# Reshaping a nanobody interface against holo-[acyl-carrier-protein] synthase

The target, holo-[acyl-carrier-protein] synthase from Ramlibacter: MTFDISKLTDPLAGISPAEARRLVRLGLDLVHIPRIQESLERHGAAFERKLFSAAEIAYANASPAHRAARFAARFAAKEAVIKAVGLAEHGVSWREIEVVRDENGHCRLRLEGRTLALARERGTSELLLSLTHDGDYAAAVVAALSDKLGGSG

The starting binder, a 121-residue nanobody: QVQLVESGGGLVQAGGSLRLSCAASGFTGILLVAWWYRQAPGKEREWVAAIFLGGGKTWYADSVKGRFTISRDNAKNTVYLQMNSLKPEDTAVYYCNVLVLGPDGLIEDYWGQGTQVTVSA

Here is the predicted structure of the unmutated complex.
């Protein structure tokens, strides 16, 4: 698989140059869709509820043909958040990182609980998300943005 | 060491053209975003043009829109500013500024030393 750098900057497509100045970190994750499918078949609904919100599960299950890809994209998004915020060694709950669809089908991120608190401690004021899939892979790119006050950084 | 080298400045008559270049070297990672800024004597540094180097999307300040074009050559890690229909008001030191995506995902911010553009009446 050849990964185009323009896809790495896709979460940035709708931001202004002023917003780009706020960029702190990017997180990227690539997930093999068949491997997610195998994991879901092996571990069942209790496993789904451990990693995904009720809304994420409902969205994935609404289309049997796309179920594995939808879960894989949400899995990739949660991993990308962990990387973009720098949470790998904090053992955060994956349910606290939610992919939310708006009425136009655009996806954004909602953080809650301990994960939200850690993101704020690290100066992250906003997260931007791009999801895609190609063939057997789902990919997520997350951009972490800071609010800079008083000339910091 | 990361270096941004601006070139292409100089003295030009009003109505003329110049092309600025900003060549980036010495970094590990990927150029994400580049800006051209300018600063005239006694004025604050101001943003002029920006480009996302991956997808090539561009933005311009109103004062230069239609006259200036930002572009890039990703193979050479070089960003350009084509300046046409130059006016005395464009006289300034022009600075290249880039964001680099490092191998750990961190964003690094680098500035060039600037190149002088002087537009005579």
């Amino acid at each position: 698989m050849t990964f185009d750098i323009s896809k790495l900057t896709d979460p940035l497509a709708g931001i202004s140059p002023a917003e780009a100045r706020r960029l702190v970190r990017l997180g990227l994750d690539l997930v093999h869709i068949p491997r997610i499918q195998e994991s879901l078949e092996r571990h069942g609904a209790a496993f789904e509820r451990k990693l995904f919100s009720a809304a994420e599960i409902a969205y994935a299950n609404a289309s049997p043909a796309h179920r594995a890809a939808r879960f894989a994209a949400r899995f990739a998004a949660k991993e990308a958040v962990i990387k973009a915020v720098g949470l790998a060694e904090h053992g955060v709950s994956w349910r606290e990182i939610e992919v939310v669809r708006d009425e136009n089908g655009h996806c954004r991120l909602r953080l809650e609980g301990r994960t939200l608190a850690l993101a704020r401690e690290r100066g992250t004021s906003e997260l931007l998300l791009s999801l895609t899939h190609d063939g057997d892979y789902a990919a997520a790119v997350v951009a972490a943005l800071s609010d800079k006050l008083g000339g910091s950084g | 060491q990361v270096q941004l080298v601006e070139s292409g400045g100089g003295l030009v008559q009003a109505g003329g053209s110049l092309r600025l270049s900003c060549a980036a070297s010495g970094f590990t990672g990927i150029l994400l975003v580049a800006w051209w800024y300018r600063q005239a004597p006694g004025k604050e540094r101001e943003w002029v043009a920006a480009i996302f180097l991956g997808g090539g999307k561009t933005w311009y300040a109103d004062s230069v829109k239609g006259r200036f074009t930002i572009s890039r050559d990703n193979a050479k890690n070089t960003v350009y500013l084509q300046m046409n229909s130059l006016k005395p008001e464009d006289t300034a030191v022009y600075y290249c500024n880039v964001l680099v995506l490092g191998p750990d995902g961190l964003i690094e911010d680098y500035w060039g030393q600037g190149t002088q553009v002087t537009v005579s009446a």

The site on the target comprised helical residues (Ile5, Leu8, Thr9, Leu12, Pro17, Ala20, Arg21), loop residues (Ile15, Ser16, Leu23) and a strand (Val24, Arg25, Leu26). The binder's CDR2 lay around the target's Pro17, its CDR3 ran along the strand, and its CDR1 reached both areas. Numbering is sequential along each chain and follows no antibody scheme.

All structures and binding outcomes here were predicted in silico, not measured. Each mutant was built from the best design so far and compared with it.

## CDR2 and the target's Pro17

W59Y replaced a CDR2 tryptophan that packed against the target's Pro17. What it did, in the prediction, was boost binding, and it was carried forward. Tyr59 kept the proline contact and added a hydrogen bond to the backbone of the target's Ile15. The binder's Phe52 also gained contacts with the target's Ser16 and Pro17, while framework Trp47 lost touch with that proline. Tyrosine probably suited this spot because it offers both a ring to lie against proline and a hydroxyl to reach exposed backbone.

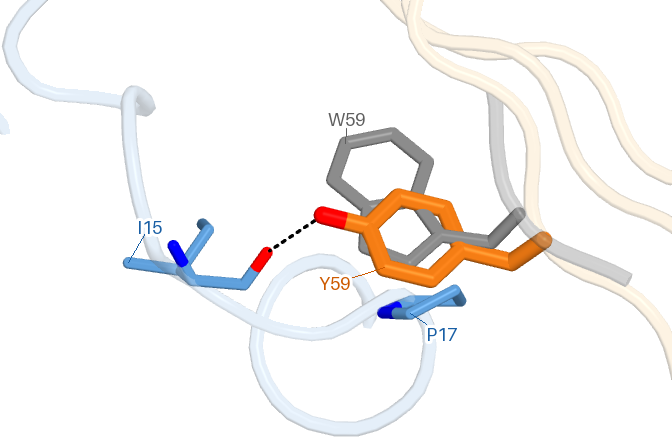
W59Y is shown near the target's Ile15 and Pro17, with the old side chain gray, the new one orange and target residues blue. Dashes in these pictures mark polar contacts in a single prediction; the text follows the consensus of the predictions, so the two can differ.

A50Y put a large ring in place of a CDR2 alanine that also touched the target's Pro17. Predicted binding deteriorated sharply, and Ala50 stayed. The mutant could not be placed reliably on the target, so its contacts were unknown. A space that fitted a methyl group plausibly had no room for tyrosine.

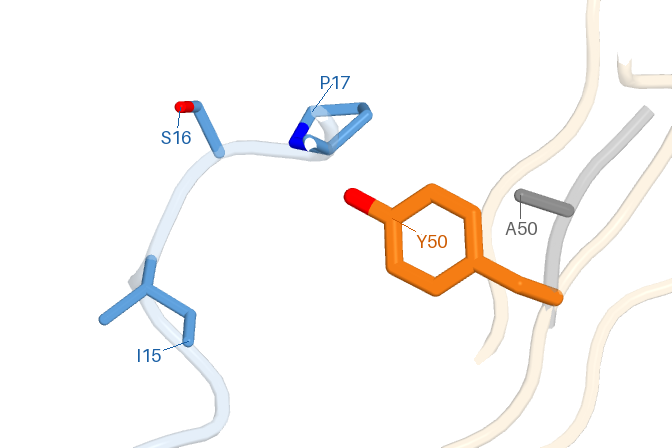
A50Y is shown with the target's Ile15, Ser16 and Pro17.

A50G instead removed the methyl group that met the target's Pro17. It was predicted to be highly unfavorable for binding and was dropped. Again, no dependable binding arrangement emerged. Glycine may have left a gap and loosened the binder's backbone. Together, the two mutants suggested a position with a narrow size preference.

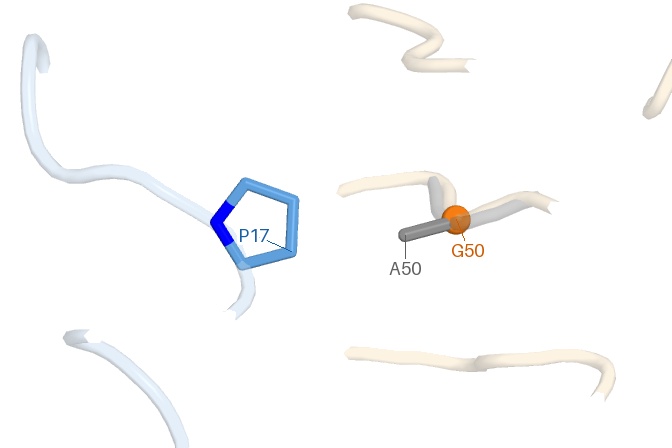
A50G, laid onto the earlier design's pose, is shown beside the target's Pro17.

## CDR1, CDR3 and the target's strand

L101M changed a CDR3 leucine that rested on the target's Leu26. Benchmarked against the best design so far, the mutant ranked about equally for predicted binding and was not kept. Met101 maintained the contact, and the binder's Leu32 and Ile107 also packed against that target leucine. One flexible hydrophobic side chain apparently served as well as the other.

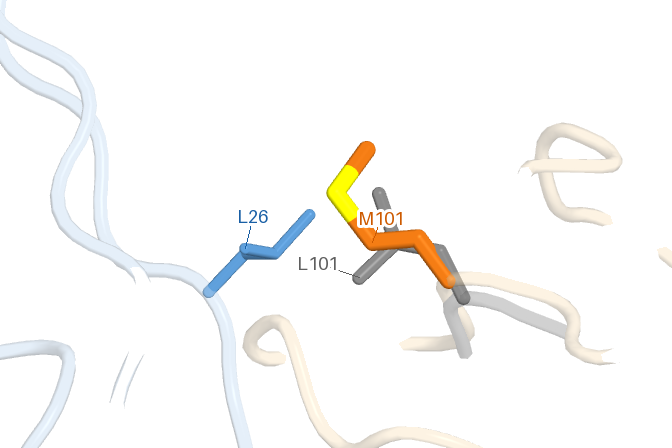
L101M is shown beside the target's Leu26.

L32G removed a CDR1 side chain that, in the best design so far, only grazed the target's Leu26. The prediction flagged this mutant as probably far looser, and Leu32 was retained. The complex could not be modelled with confidence. So slight a contact did not explain so large a loss. The leucine may have supported the binder's own loops, or glycine may have made CDR1 too flexible.

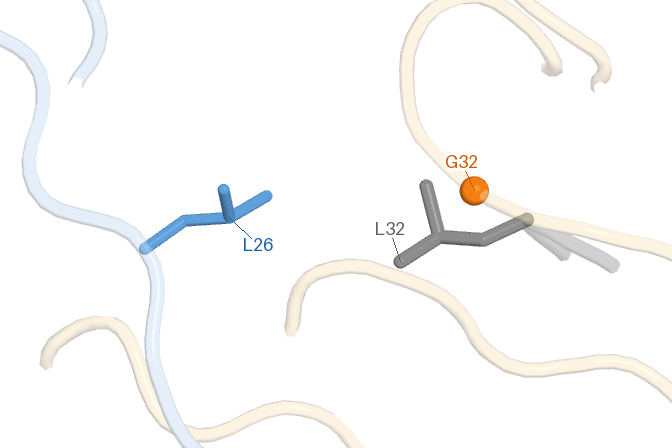
L32G is shown near the target's Leu26.

L99P altered a CDR3 leucine in marginal contact with the target's Ala20, Arg21 and Leu23. Its computed effect was to reduce binding severely, and it was discarded. No trustworthy structure of the complex resulted. Proline lacks a backbone amide hydrogen and restricts the chain's angles, so it may have distorted the base of CDR3.

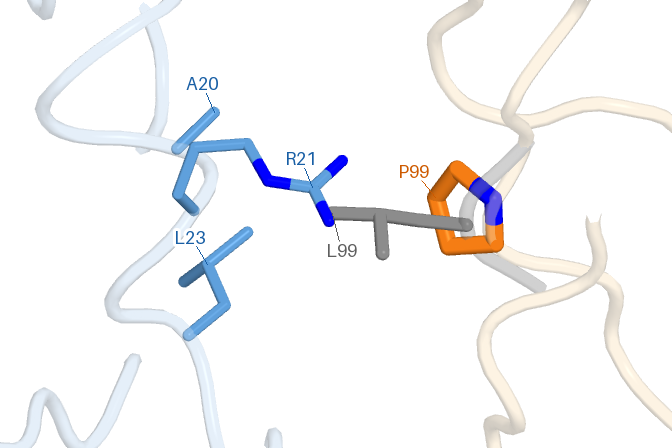
L99P, overlaid on the earlier design's pose, is shown with the target's Ala20, Arg21 and Leu23.

L106F enlarged a CDR3 leucine that lay against the target's Arg25. Predicted binding improved, and this mutant became the best design so far. Phe106 packed against the same arginine without gaining other partners. The likely benefit was a better fit, since an aromatic face can cover arginine's long side chain and interact with its positive charge.

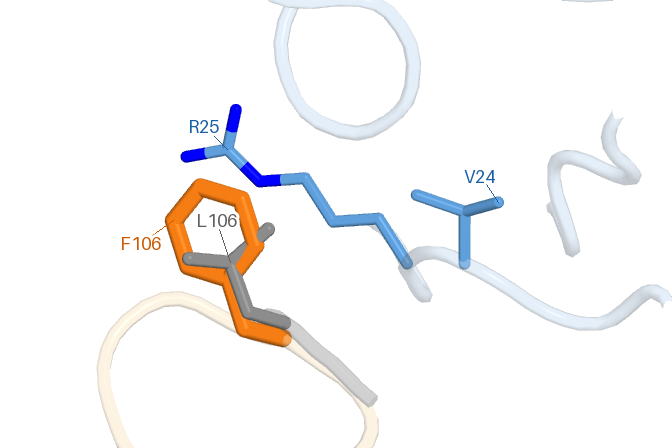
L106F is shown with the target's Val24 and Arg25.

## Hydrophobic positions across the three loops

F52L removed a CDR2 ring that spanned the target's Ile15, Ser16, Pro17 and Ala20. It was neutral for predicted binding, so Phe52 stayed. Leu52 touched the target's Leu12 instead. In CDR1, Ile30 and Leu32 gained contact with the target's Leu8, and Leu32 also reached the target's Thr9. This redistributed packing may have compensated for the missing ring.

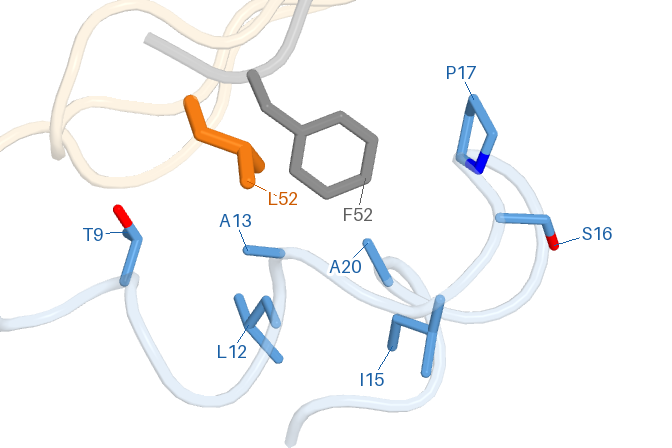
F52L is shown among the target's Thr9, Leu12, Ala13, Ile15, Ser16, Pro17 and Ala20.

F52Y+L101V+F106L changed that same ring, along with the binder residues lying on the target's Leu26 and Arg25, respectively. Against the best design so far, this mutant ranked lower for predicted binding and was set aside. Val101 and Leu106 kept their positions' partners. Tyr52 packed against the target's Thr9 and Ile15 and hydrogen-bonded to the Ile15 backbone, while the binder's Tyr59 lost its bond to that backbone. The two tyrosines may have competed. Undoing the earlier L106F was another plausible cost, and the effects could not be separated.

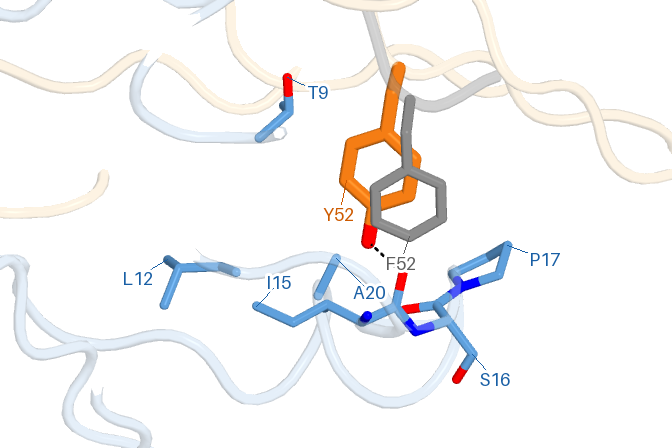
F52Y is shown among the target's Thr9, Leu12, Ile15, Ser16, Pro17 and Ala20.

L101V+I107V+E108N changed three CDR3 residues. Leu101 had touched the target's Leu26, and Glu108 had no persistent target contact. Ile107 had packed against the target's Leu23, Val24 and Arg25, pairing backbone to backbone with Val24. The mutant was flagged as probably tighter in the prediction, and all three replacements were carried forward.

Both valines preserved the earlier contacts, and Asn108 likewise found no lasting partner. Elsewhere, the binder's Ile30 gained the target's Leu8, its Leu32 gained the target's Leu26, and framework Tyr37 hydrogen-bonded to the target's Arg21. Compact, strand-favoring valines may have let the binder settle more closely, but no single replacement could be credited.

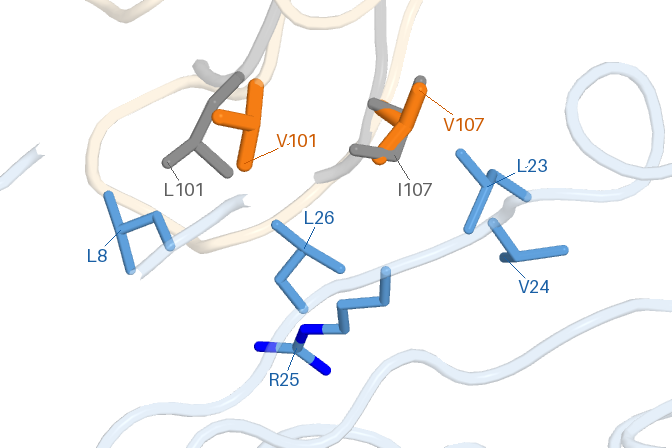
I107V and L101V are shown with the target's Leu8, Leu23, Val24, Arg25 and Leu26.

I30L+L99N+V101P replaced binder residues that had touched the target's Ile5 and Leu8, its Ala20, and its Leu26, respectively. What the combination did was cut predicted binding drastically, and it was not kept. Leu30 had no stable target contact, Asn99 hydrogen-bonded to the target's Arg21, and Pro101 still met the target's Leu26. The binder's Phe106 gained the target's Val24, but its Tyr37 and Ala50 stopped packing against the target's Arg21 and Pro17, respectively. Lost hydrophobic packing or a proline-constrained loop could have outweighed the new bond, though neither was tested alone.

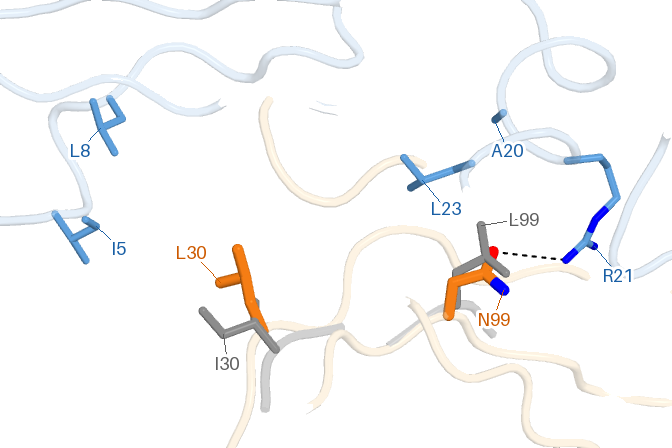
I30L and L99N are shown with the target's Ile5, Leu8, Ala20, Arg21 and Leu23.

## The strand edge and the helical face

G105L added a side chain to a CDR3 glycine whose backbone hydrogen-bonded with that of the target's Leu26. Modelled binding deteriorated greatly, so Gly105 stayed. Leu105 retained the bond and packed against the target's Leu26 and Gly27. However, the binder's Ile30, Leu32 and Tyr37 lost their packing against the target's Leu8, Leu26 and Arg21, respectively. The added bulk may have shifted the binder, or the loop may have needed a bend that glycine makes most easily.

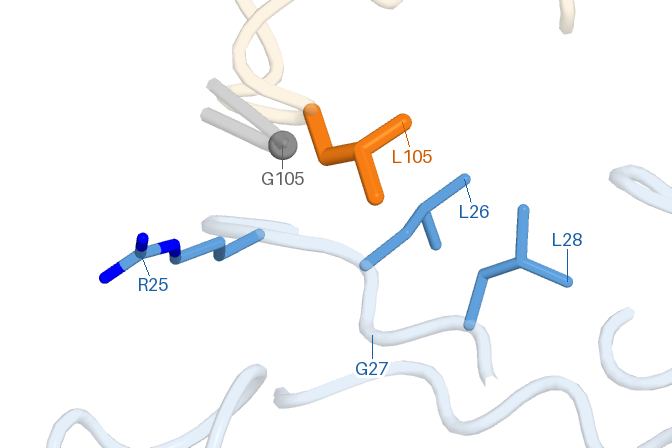
G105L is shown along the target's Arg25, Leu26, Gly27 and Leu28.

L32I moved the branch point of a CDR1 side chain that now packed against the target's Leu26. It was predicted to be neutral for binding and was not adopted. Ile32 touched the target's Thr9 instead. Considered alongside L32G, this suggested that hydrophobic bulk mattered more here than any particular partner.

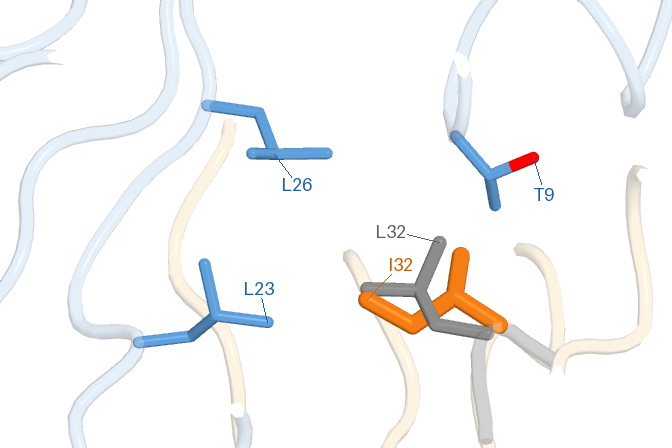
L32I is shown with the target's Thr9, Leu23 and Leu26.

Y59W restored the original CDR2 residue, removing the tyrosine that packed against the target's Pro17 and bonded to its Ile15 backbone. The mutant ranked below the best design so far for predicted binding, and Tyr59 stayed. Trp59 kept only the proline contact. The binder's Leu32 gained the target's Thr9, but its Ile30 lost the target's Leu8, and its Tyr37 lost both packing and hydrogen bonding with the target's Arg21. Tyrosine had now been preferred in two backgrounds, which supported a role for its hydroxyl.

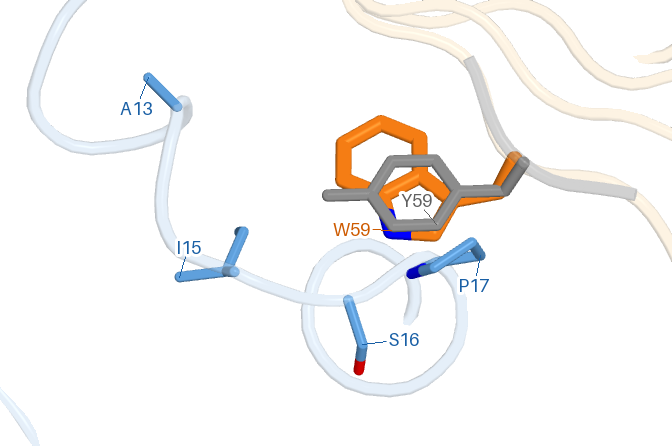
Y59W is shown with the target's Ala13, Ile15, Ser16 and Pro17.

F52R+N97Q+L99M changed one CDR2 and two CDR3 residues. Phe52 had covered the target's Leu12, Ile15, Ser16, Pro17 and Ala20, Asn97 had hydrogen-bonded to its Arg21, and Leu99 had touched its Ala20. The prediction marked this mutant as probably much looser, and it was discarded. No convincing bound arrangement was found. A charge on a largely nonpolar patch was one possible cause, but the longer glutamine or the methionine could also have disturbed the fit.

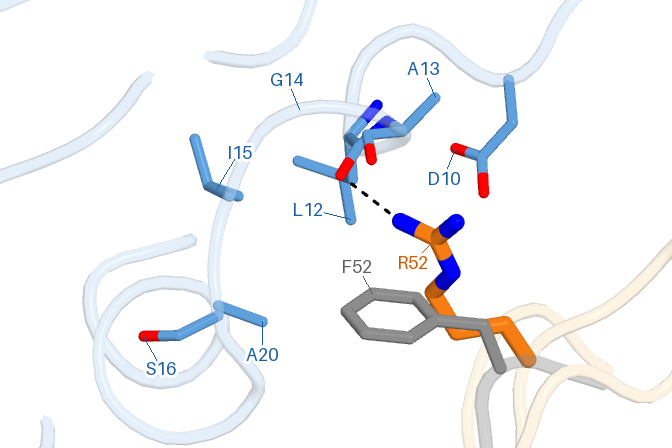
F52R is shown with the target's Asp10, Leu12, Ala13, Gly14, Ile15, Ser16 and Ala20.

## What the target wanted

The best design overall carried W59Y+L101V+L106F+I107V+E108N. It ranked far above the start for predicted binding, and its interface was modelled with confidence.

Its sequence: QVQLVESGGGLVQAGGSLRLSCAASGFTGILLVAWWYRQAPGKEREWVAAIFLGGGKTYYADSVKGRFTISRDNAKNTVYLQMNSLKPEDTAVYYCNVLVVGPDGFVNDYWGQGTQVTVSA

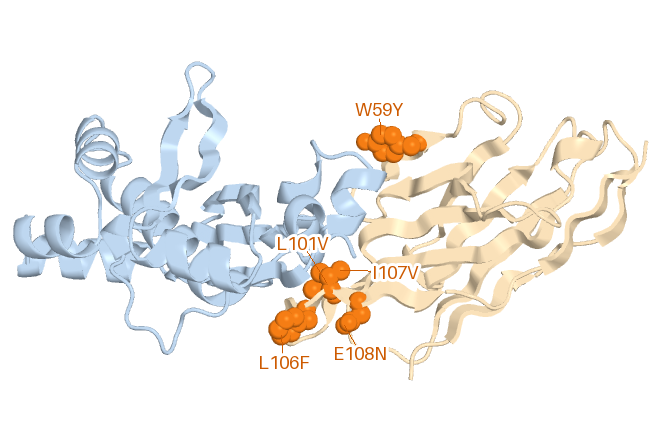
The whole final complex is shown with the target pale blue, the binder pale orange and the side chains that differ from the start as orange spheres.

Around the target's Pro17, the predictions favored a close, largely nonpolar fit. This came from the binder's Trp35, a small Ala50, phenylalanine or leucine at 52, and Tyr59 with its bond to the target's Ile15 backbone.

Along the target's strand, they favored backbone pairing through the binder's Gly105 and Val107, an aromatic Phe106 against the target's Arg25, and an aliphatic side chain or methionine at 101 against its Leu26. The best design also kept hydrophobic residues at binder positions 30, 32 and 99. It met the target's Arg21 with hydrogen bonds from Tyr37 and Asn97 and a salt bridge from Asp109, although none of these was tested alone.

The predictions argued against tyrosine or glycine at binder position 50, glycine at 32, proline at 99 and leucine at 105. Tyrosine or arginine at 52 and proline at 101 were suspect only as parts of combinations. A new local contact was no guarantee of better predicted binding, particularly when packing elsewhere was lost.